# Designing a minibinder for a Streptomyces LuxR family regulator

How does a small protein hold on to a surface rich in arginine, histidine, serine and threonine? Water already solvates these groups well, so a binder must replace the interactions it displaces. That is the problem posed by this largely helical site on our target, a LuxR family transcriptional regulator from Streptomyces.

Here is the target: MPATSRPQSAPALSHRERQVLAHIAEGLSHKQVARRLGISVHTVSTYLRRIRTKRTAPTVAHLVHLSHTENAAASAPTGPRPAP

And here is our starting binder, 94 residues long: SEAAEKERIIKIFDDFVKKNSKKIKNKKKVERKLKELKELYRSGPGYTLEDFRDEVLDLVIRNSSDDIKEIYKDAAKKYGFEVEEDKNGTLRLR

Here is the predicted structure of the unmutated complex.
């Protein structure tokens, strides 16, 4: 089976893109993100579109869901009971 | 060199803002913000040409008269990039 050559490395996010995604994942609105970064709401939407393309996510809501799912998996909240 | 190329790109956008300055409503704010964006582009690790381009054009659009869409499209073409308008009327760079 030939390996497909198409796991294109997921493109890295720019510094601005990471800032925008982090704020959106925290539940901030586009206006709140814009205010925090000193950019317009229009520019926030532009960065979100660029992020969605890089992550193959059809919507911003999908990005937020992915972020929350990733956080939940990372912090398995029910304590297994390994009382060593 | 990359530094020389960055200075050429900065001059292109600086000239664009100056050429359109009569249509800019908040000139002092725009000049101050543009200076900050130039420094980010010169020195900011991970701050890309695409970031600089998008933030400068947004700065101009937000602070310009209503007829800026045509000026924006003409300037984008002159400086080697294309603009499209989405279904919400928002201008984007391709």
């Amino acid at each position: 089976m030939p390996a497909t050559s198409r796991p294109q490395s997921a493109p890295a996010l720019s510094h601005r893109e990471r800032q925008v995604l982090a704020h959106i994942a925290e539940g901030l609105s586009h206006k709140q993100v814009a205010r925090r970064l000193g950019i317009s709401v229009h520019t926030v939407s532009t960065y979100l579109r660029r992020i969605r393309t890089k992550r193959t996510a059809p919507t911003v809501a999908h990005l937020v869901h992915l972020s929350h799912t990733e956080n939940a998996a990372a912090s398995a909240p029910t304590g297994p009971r390994p009382a060593p | 060199s990359e530094a020389a190329e960055k200075e050429r790109i900065i001059k292109i956008f600086d000239d664009f803002v100056k050429k359109n300055s009569k249509k800019i409503k908040n000139k002092k704010k725009v000049e101050r913000k543009l200076k900050e964006l130039k420094e980010l582009y010169r020195s900011g690790p991970g701050y890309t040409l695409e970031d600089f381009r998008d933030e400068v054009l947004d700065l101009v659009i937000r602070n310009s008269s209503d007829d800026i869409k045509e000026i924006y499209k003409d300037a984008a073409k002159k400086y080697g990039f294309e603009v499209e308008e989405d279904k919400n009327g928002t201008l984007r760079l391709r």

Each variant is made from, and compared with, the best design so far, which we call the current lead. Every structure, and every gain, loss or tie, is a computational estimate rather than a measurement.

## Variant 1

We first model binder Glu50 to Lys, and it appears to impair binding. In the starting design, this helix 3 glutamate forms a salt bridge with target Arg50. With lysine, the binder has no reliable placement, plausibly because attraction becomes repulsion.

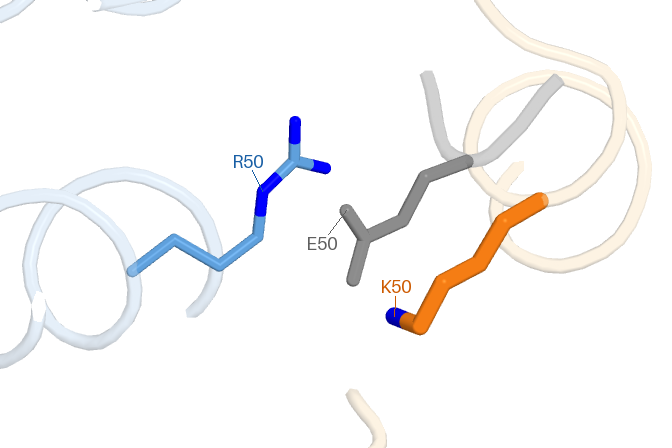
Glu50 to Lys is overlaid on the earlier pose beside target Arg50, with the old side chain gray, the new one orange and the target blue. Throughout, dashed lines are the polar contacts of just the one model drawn; the description keeps to bonds found in a majority of the models.

## Variant 2

Carrying Arg62 to Lys and Tyr79 to His, the binder is predicted to bind less well than the current lead. Arg62 rests against target Ser40, while Tyr79 has no consistent target partner. The complex becomes uncertain, and we cannot say which substitution is responsible.

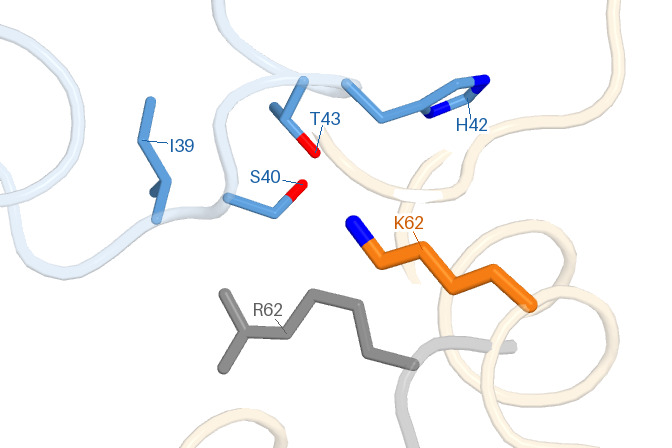
Arg62 to Lys is overlaid on the earlier pose near target Ser40 and His42.

## Variant 3

The likely effect of Leu37 to Tyr with Pro45 to Glu is stronger computed binding. Leu37 had no stable contact, whereas the tyrosine grazes target Arg16, Gly38 and Ile39. Position 45 only brushes target His15, before and after, but neighboring binder Gly46 gains a backbone-to-backbone hydrogen bond with that histidine. The loop may sit better, though neither substitution can take sole credit. We carry both forward.

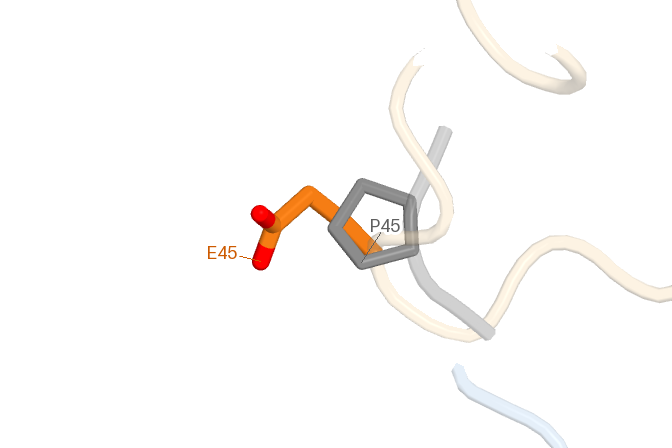
Pro45 to Glu is shown, with no target residue close enough to draw.

## Variant 4

Here we model Asp51 to Trp, and it appears to impair binding severely. The aspartate hydrogen-bonds to target Ser14, lies against target Arg16 and Tyr47, and forms a salt bridge with target Arg50. A bulky, neutral indole probably cannot reproduce that network, and no dependable complex emerges.

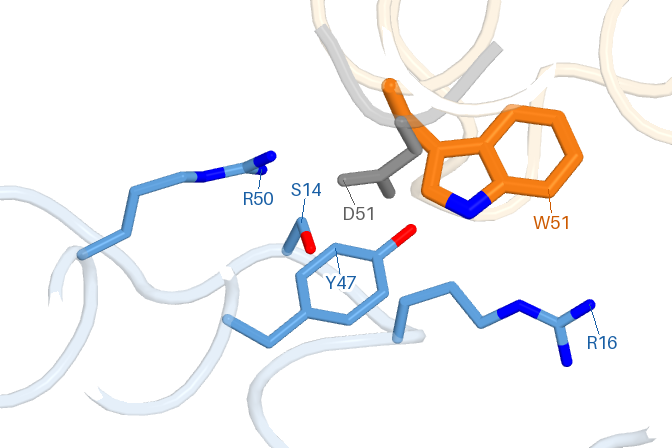
Asp51 to Trp is overlaid on the earlier pose among target Ser14, Arg16, Tyr47 and Arg50.

## Variant 5

With Glu45 to Ser and Glu55 to Leu, predicted binding falls far below the current lead. Glu45 merely skims target His15, but Glu55 makes a salt bridge to target Arg16 and a hydrogen bond to target Tyr47. Leucine can make neither, which may explain why the binder's position becomes doubtful, although Ser45 could contribute.

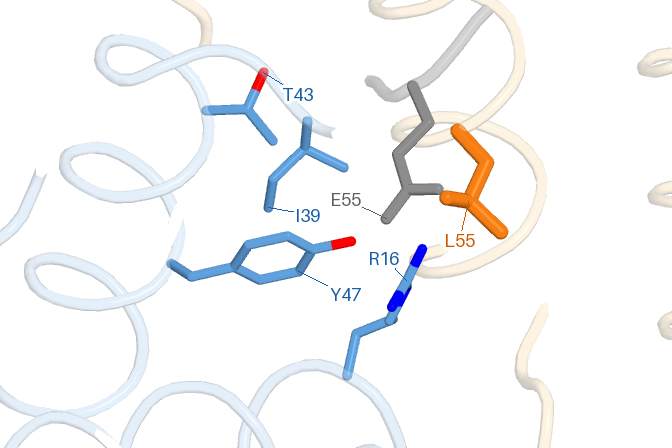
Glu55 to Leu is shown with target Arg16, Ile39, Thr43 and Tyr47.

## Variant 6

The expected effect of Leu40 to Val is weaker binding. This helix 2 leucine hardly reaches target Arg16, yet valine leaves the docking unresolved. So light a contact explains little; valine's lower preference for helices may matter.

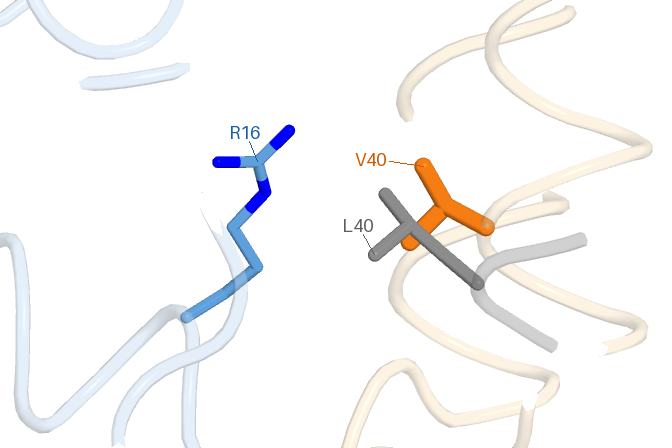
Leu40 to Val is shown beside target Arg16.

## Variant 7

When Asp51 to Val is modeled, binding appears to suffer greatly. The aspartate's links to target Ser14 and Arg50 give way to an uncertain arrangement. Valine is much smaller than tryptophan, so the shared problem is probably the missing carboxylate.

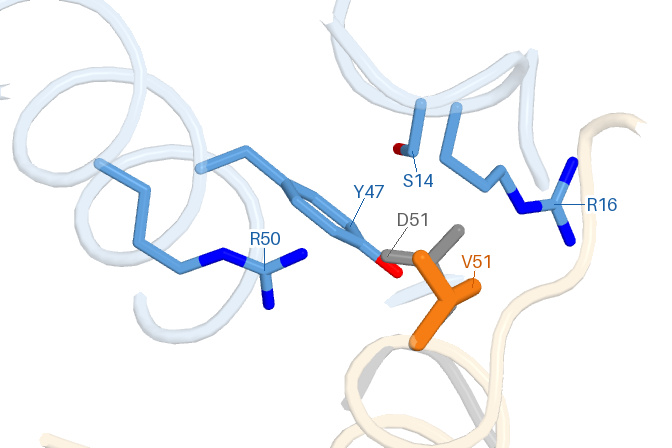
Asp51 to Val is superimposed on the earlier pose near target Ser14, Arg16, Tyr47 and Arg50.

## Variant 8

Carrying Lys33 to Asn, the binder is predicted to be greatly impaired. The lysine hydrogen-bonds to the backbone of target Gly38 in the starting design, but only grazes it in the current lead. Asparagine gives no trustworthy placement. Its shorter reach may matter, though the contacts do not explain so large a loss.

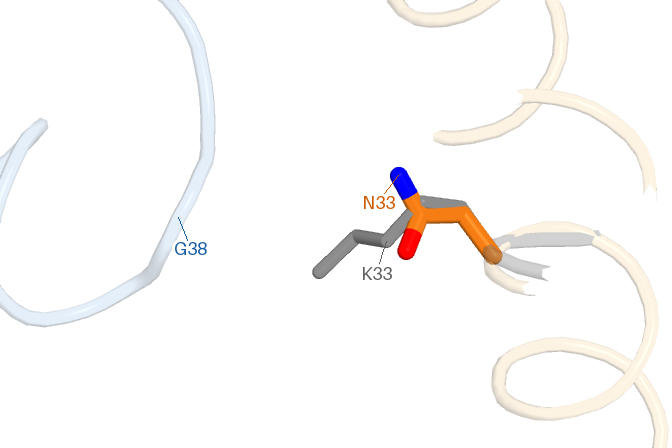
Lys33 to Asn is overlaid on the earlier pose beside target Gly38.

## Variant 9

Glu55 to Lys with Arg92 to Ala is expected to make binding much weaker. The first reverses the charge that pairs with target Arg16; the second removes a side chain lying against the similarly charged target Arg49. No clear binding mode remains. The reversal is a plausible cause, but it is not isolated here.

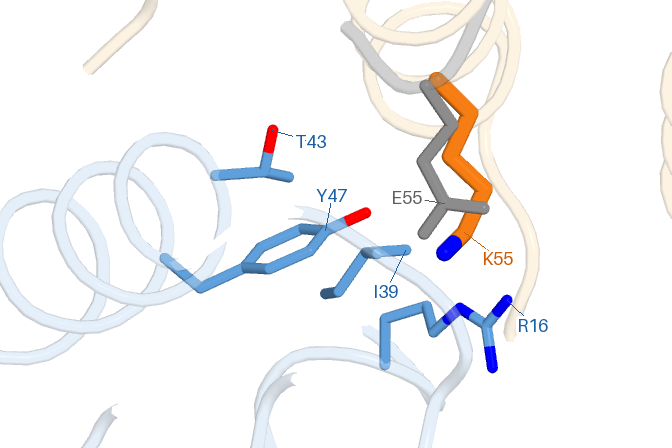
Glu55 to Lys is overlaid on the earlier pose near target Arg16, Ile39 and Tyr47.

## Variant 10

Next we model Asp54 to Leu, and it appears to enhance binding. The aspartate's salt bridge with target Arg50 is exchanged for packing against target Thr43, Thr46 and Tyr47. Notice that these polar residues also offer methyl groups and an aromatic ring. Covering that nonpolar surface seems worth more than the ion pair, and Leu54 joins the current lead.

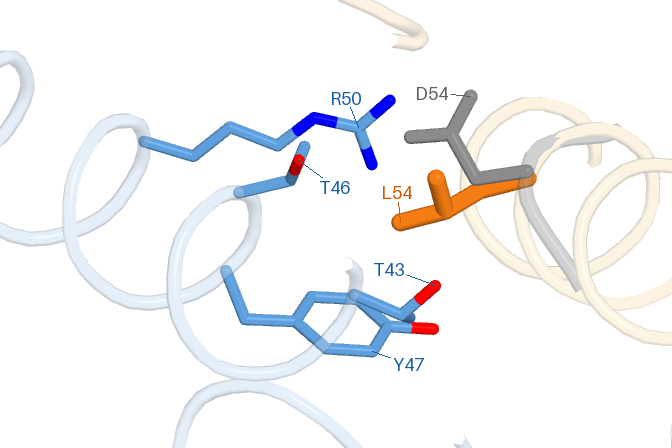
Asp54 to Leu is shown with target Thr43, Thr46, Tyr47 and Arg50.

## Variant 11

Bearing Glu50 to Trp and Asp51 to Phe, the binder has far poorer predicted binding. By now Glu50 has only a glancing contact with target Arg50, while Asp51 still hydrogen-bonds to target Ser14. The aromatic pair cannot be placed with confidence. Earlier variants make position 51 the suspect, without clearing position 50.

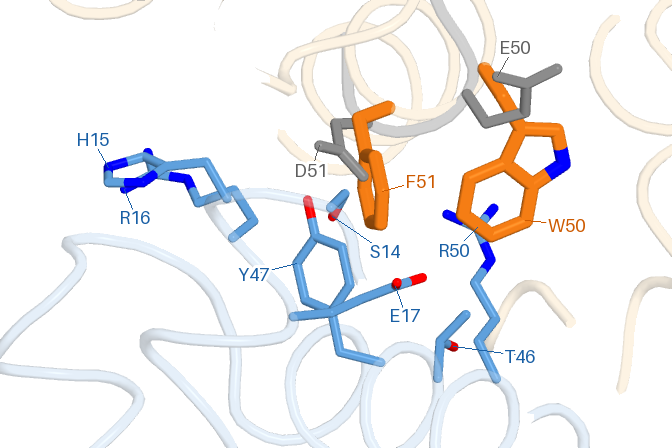
Glu50 to Trp and Asp51 to Phe are overlaid on the earlier pose near target Ser14, Arg16, Tyr47 and Arg50.

## Variant 12

The predicted effect of Lys33 to Ile with Glu55 to Leu is much weaker binding. We replace both the lysine brushing target Gly38 and the carboxylate engaging target Arg16 and Tyr47, and the interface becomes ill defined. Either loss might suffice.

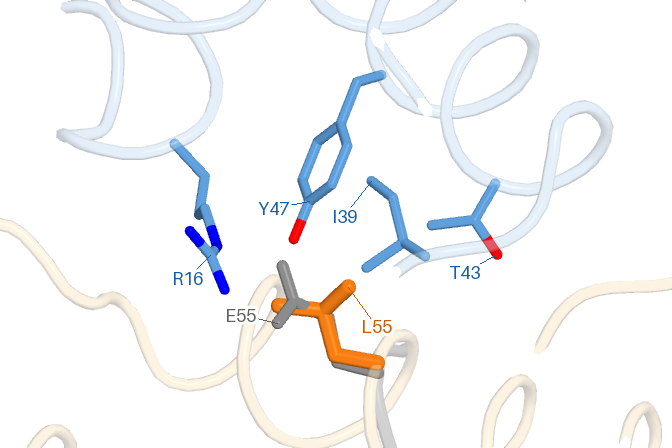
Glu55 to Leu is superimposed on the earlier pose near target Arg16, Ile39 and Tyr47.

## Variant 13

Modeled together, Leu54 to Met and Asp58 to Lys appear to impair binding sharply. Methionine might preserve some of leucine's packing on target Thr43, Thr46 and Tyr47. Lysine's side chain, however, cannot accept hydrogen bonds from target Ser40 and Thr43 as Asp58 can. With no reliable structure, blaming position 58 remains an inference.

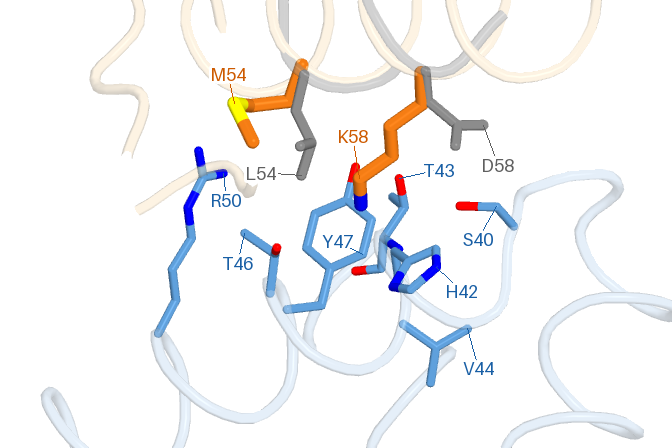
Leu54 to Met and Asp58 to Lys are overlaid on the earlier pose near target Ser40, Thr43, Thr46 and Tyr47.

## Variant 14

Carrying Thr90 to Asn, the binder is essentially unchanged in predicted binding. Neither side chain at this strand position steadily meets the target. Binder Glu84 gains a salt bridge with target Arg49, but without evident benefit, so Thr90 stays.

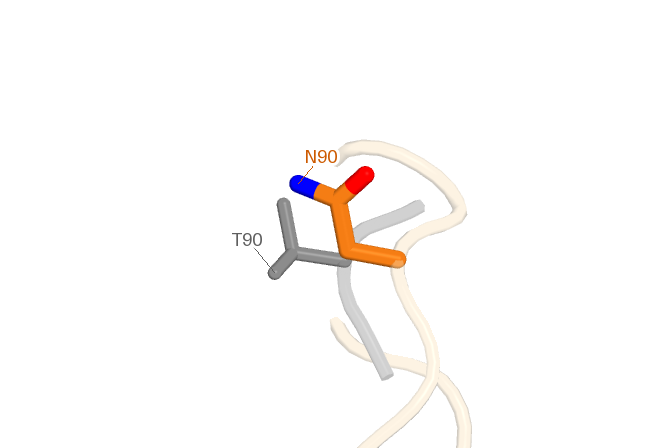
Thr90 to Asn is shown, with no target residue within drawing range.

## Variant 15

The expected result of Asp51 to Ser is much weaker binding. Serine loses the hydrogen bond to target Ser14, and only lightly touches that residue and target Arg16 and Tyr47. The backbone bond between binder Gly46 and target His15 also disappears. Being small and polar is apparently not enough here.

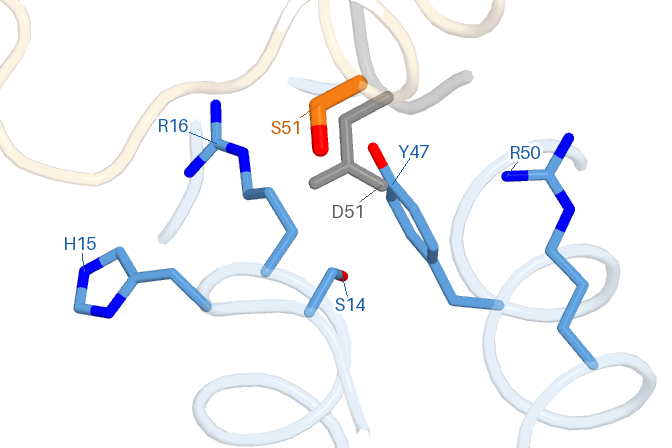
Asp51 to Ser is shown with target Ser14, His15, Arg16, Tyr47 and Arg50.

## Variant 16

Now we model Leu40 to Ala with Asp58 to Leu, and binding appears badly impaired. Leu40 has only marginal contact with target Arg16, while Asp58 bonds to target Ser40 and Thr43. The docking becomes uncertain, perhaps because leucine cannot replace those hydrogen bonds, though position 40 has already proved sensitive.

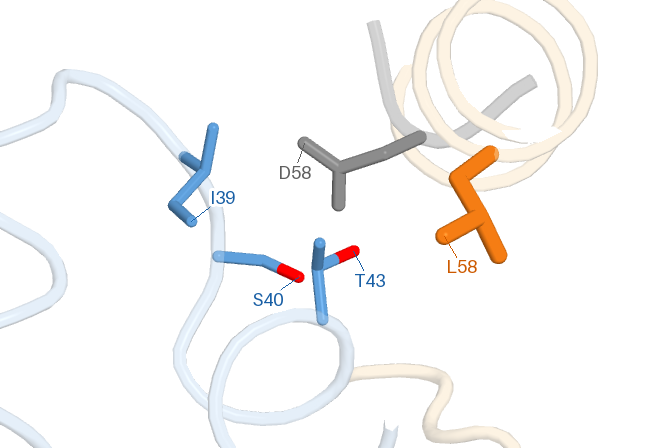
Asp58 to Leu is overlaid on the earlier pose near target Ile39, Ser40 and Thr43.

## Variant 17

With Gly44 to Val, the binder is predicted to bind better than the current lead. The loop glycine makes no lasting target contact, whereas valine nestles against target His15. It probably supplies a nonpolar surface for the ring, and may also stiffen the loop. We keep it.

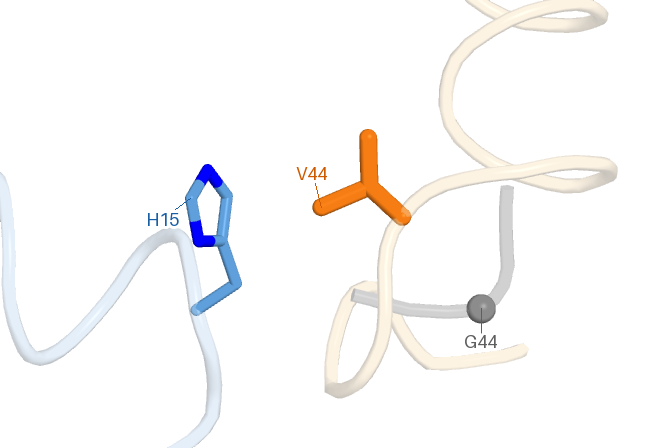
Gly44 to Val is shown beside target His15, with the old binder laid onto the new pose.

## Variant 18

Asp51 to Glu with Asp58 to Val is expected to weaken binding greatly. Glutamate keeps the charge, but its extra length may misalign it with target Ser14 and Arg50. Valine forfeits the hydrogen bonds to target Ser40 and Thr43. No convincing complex results, and we cannot tell whether glutamate alone would be tolerated.

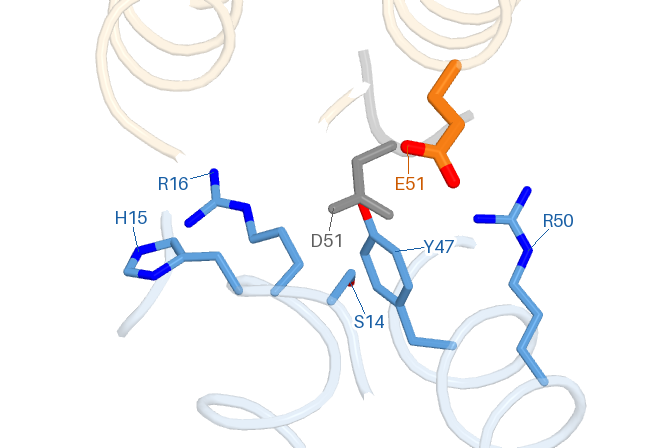
Asp51 to Glu is overlaid on the earlier pose near target Ser14, Arg16, Tyr47 and Arg50.

## Variant 19

In this case we model Glu45 to His, and it appears to impair binding severely. Glutamate scarcely meets target His15, yet histidine leaves the binder without a well-defined position. Losing negative charge near an arginine-rich site could matter, but the contacts do not explain this result.

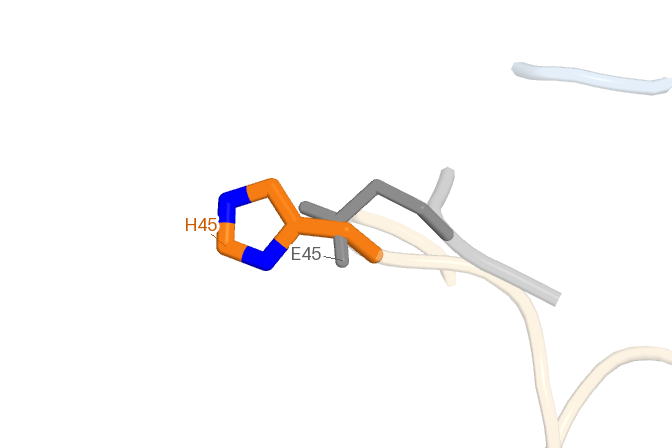
Glu45 to His is overlaid on the earlier pose, with no target residue near enough to draw.

## What this target wants

The best design overall is variant 17, which combines Leu37 to Tyr, Gly44 to Val, Pro45 to Glu and Asp54 to Leu. It is predicted to bind far better than the starting design, with a confidently modeled interface.

Here is its sequence: SEAAEKERIIKIFDDFVKKNSKKIKNKKKVERKLKEYKELYRSVEGYTLEDFRLEVLDLVIRNSSDDIKEIYKDAAKKYGFEVEEDKNGTLRLR

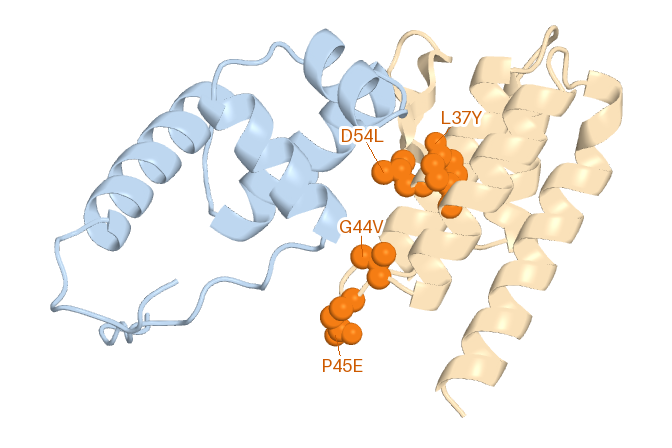
The whole final complex shows the target in pale blue and the binder in pale orange, with side chains that differ from the start as orange spheres.

The predictions favor a binder whose helix 3 combines acidic side chains with a well-placed hydrophobic one. Asp51 engages target Ser14 and Arg50, Glu55 engages target Arg16 and Tyr47, and Asp58 bonds to target Ser40 and Thr43. The evidence is clearest for Asp51, since the other two change only alongside further substitutions. In their midst, position 54 does better with leucine, against the target's threonines and Tyr47.

Around that core, the predictions favor binder Val44 against target His15, with the Gly46 backbone bond intact. On helix 2, Lys33 and Tyr37 both hydrogen-bond to the backbone of target Gly38 in the final model, and the tyrosine rests on target Ile39.

What the predictions disfavor is replacing the acids at binder positions 51, 55 and 58 with hydrophobic groups, or pointing lysines toward the target's arginines. They also favor keeping binder Lys33, Leu40 and Glu45, because a light contact does not make a position free to change.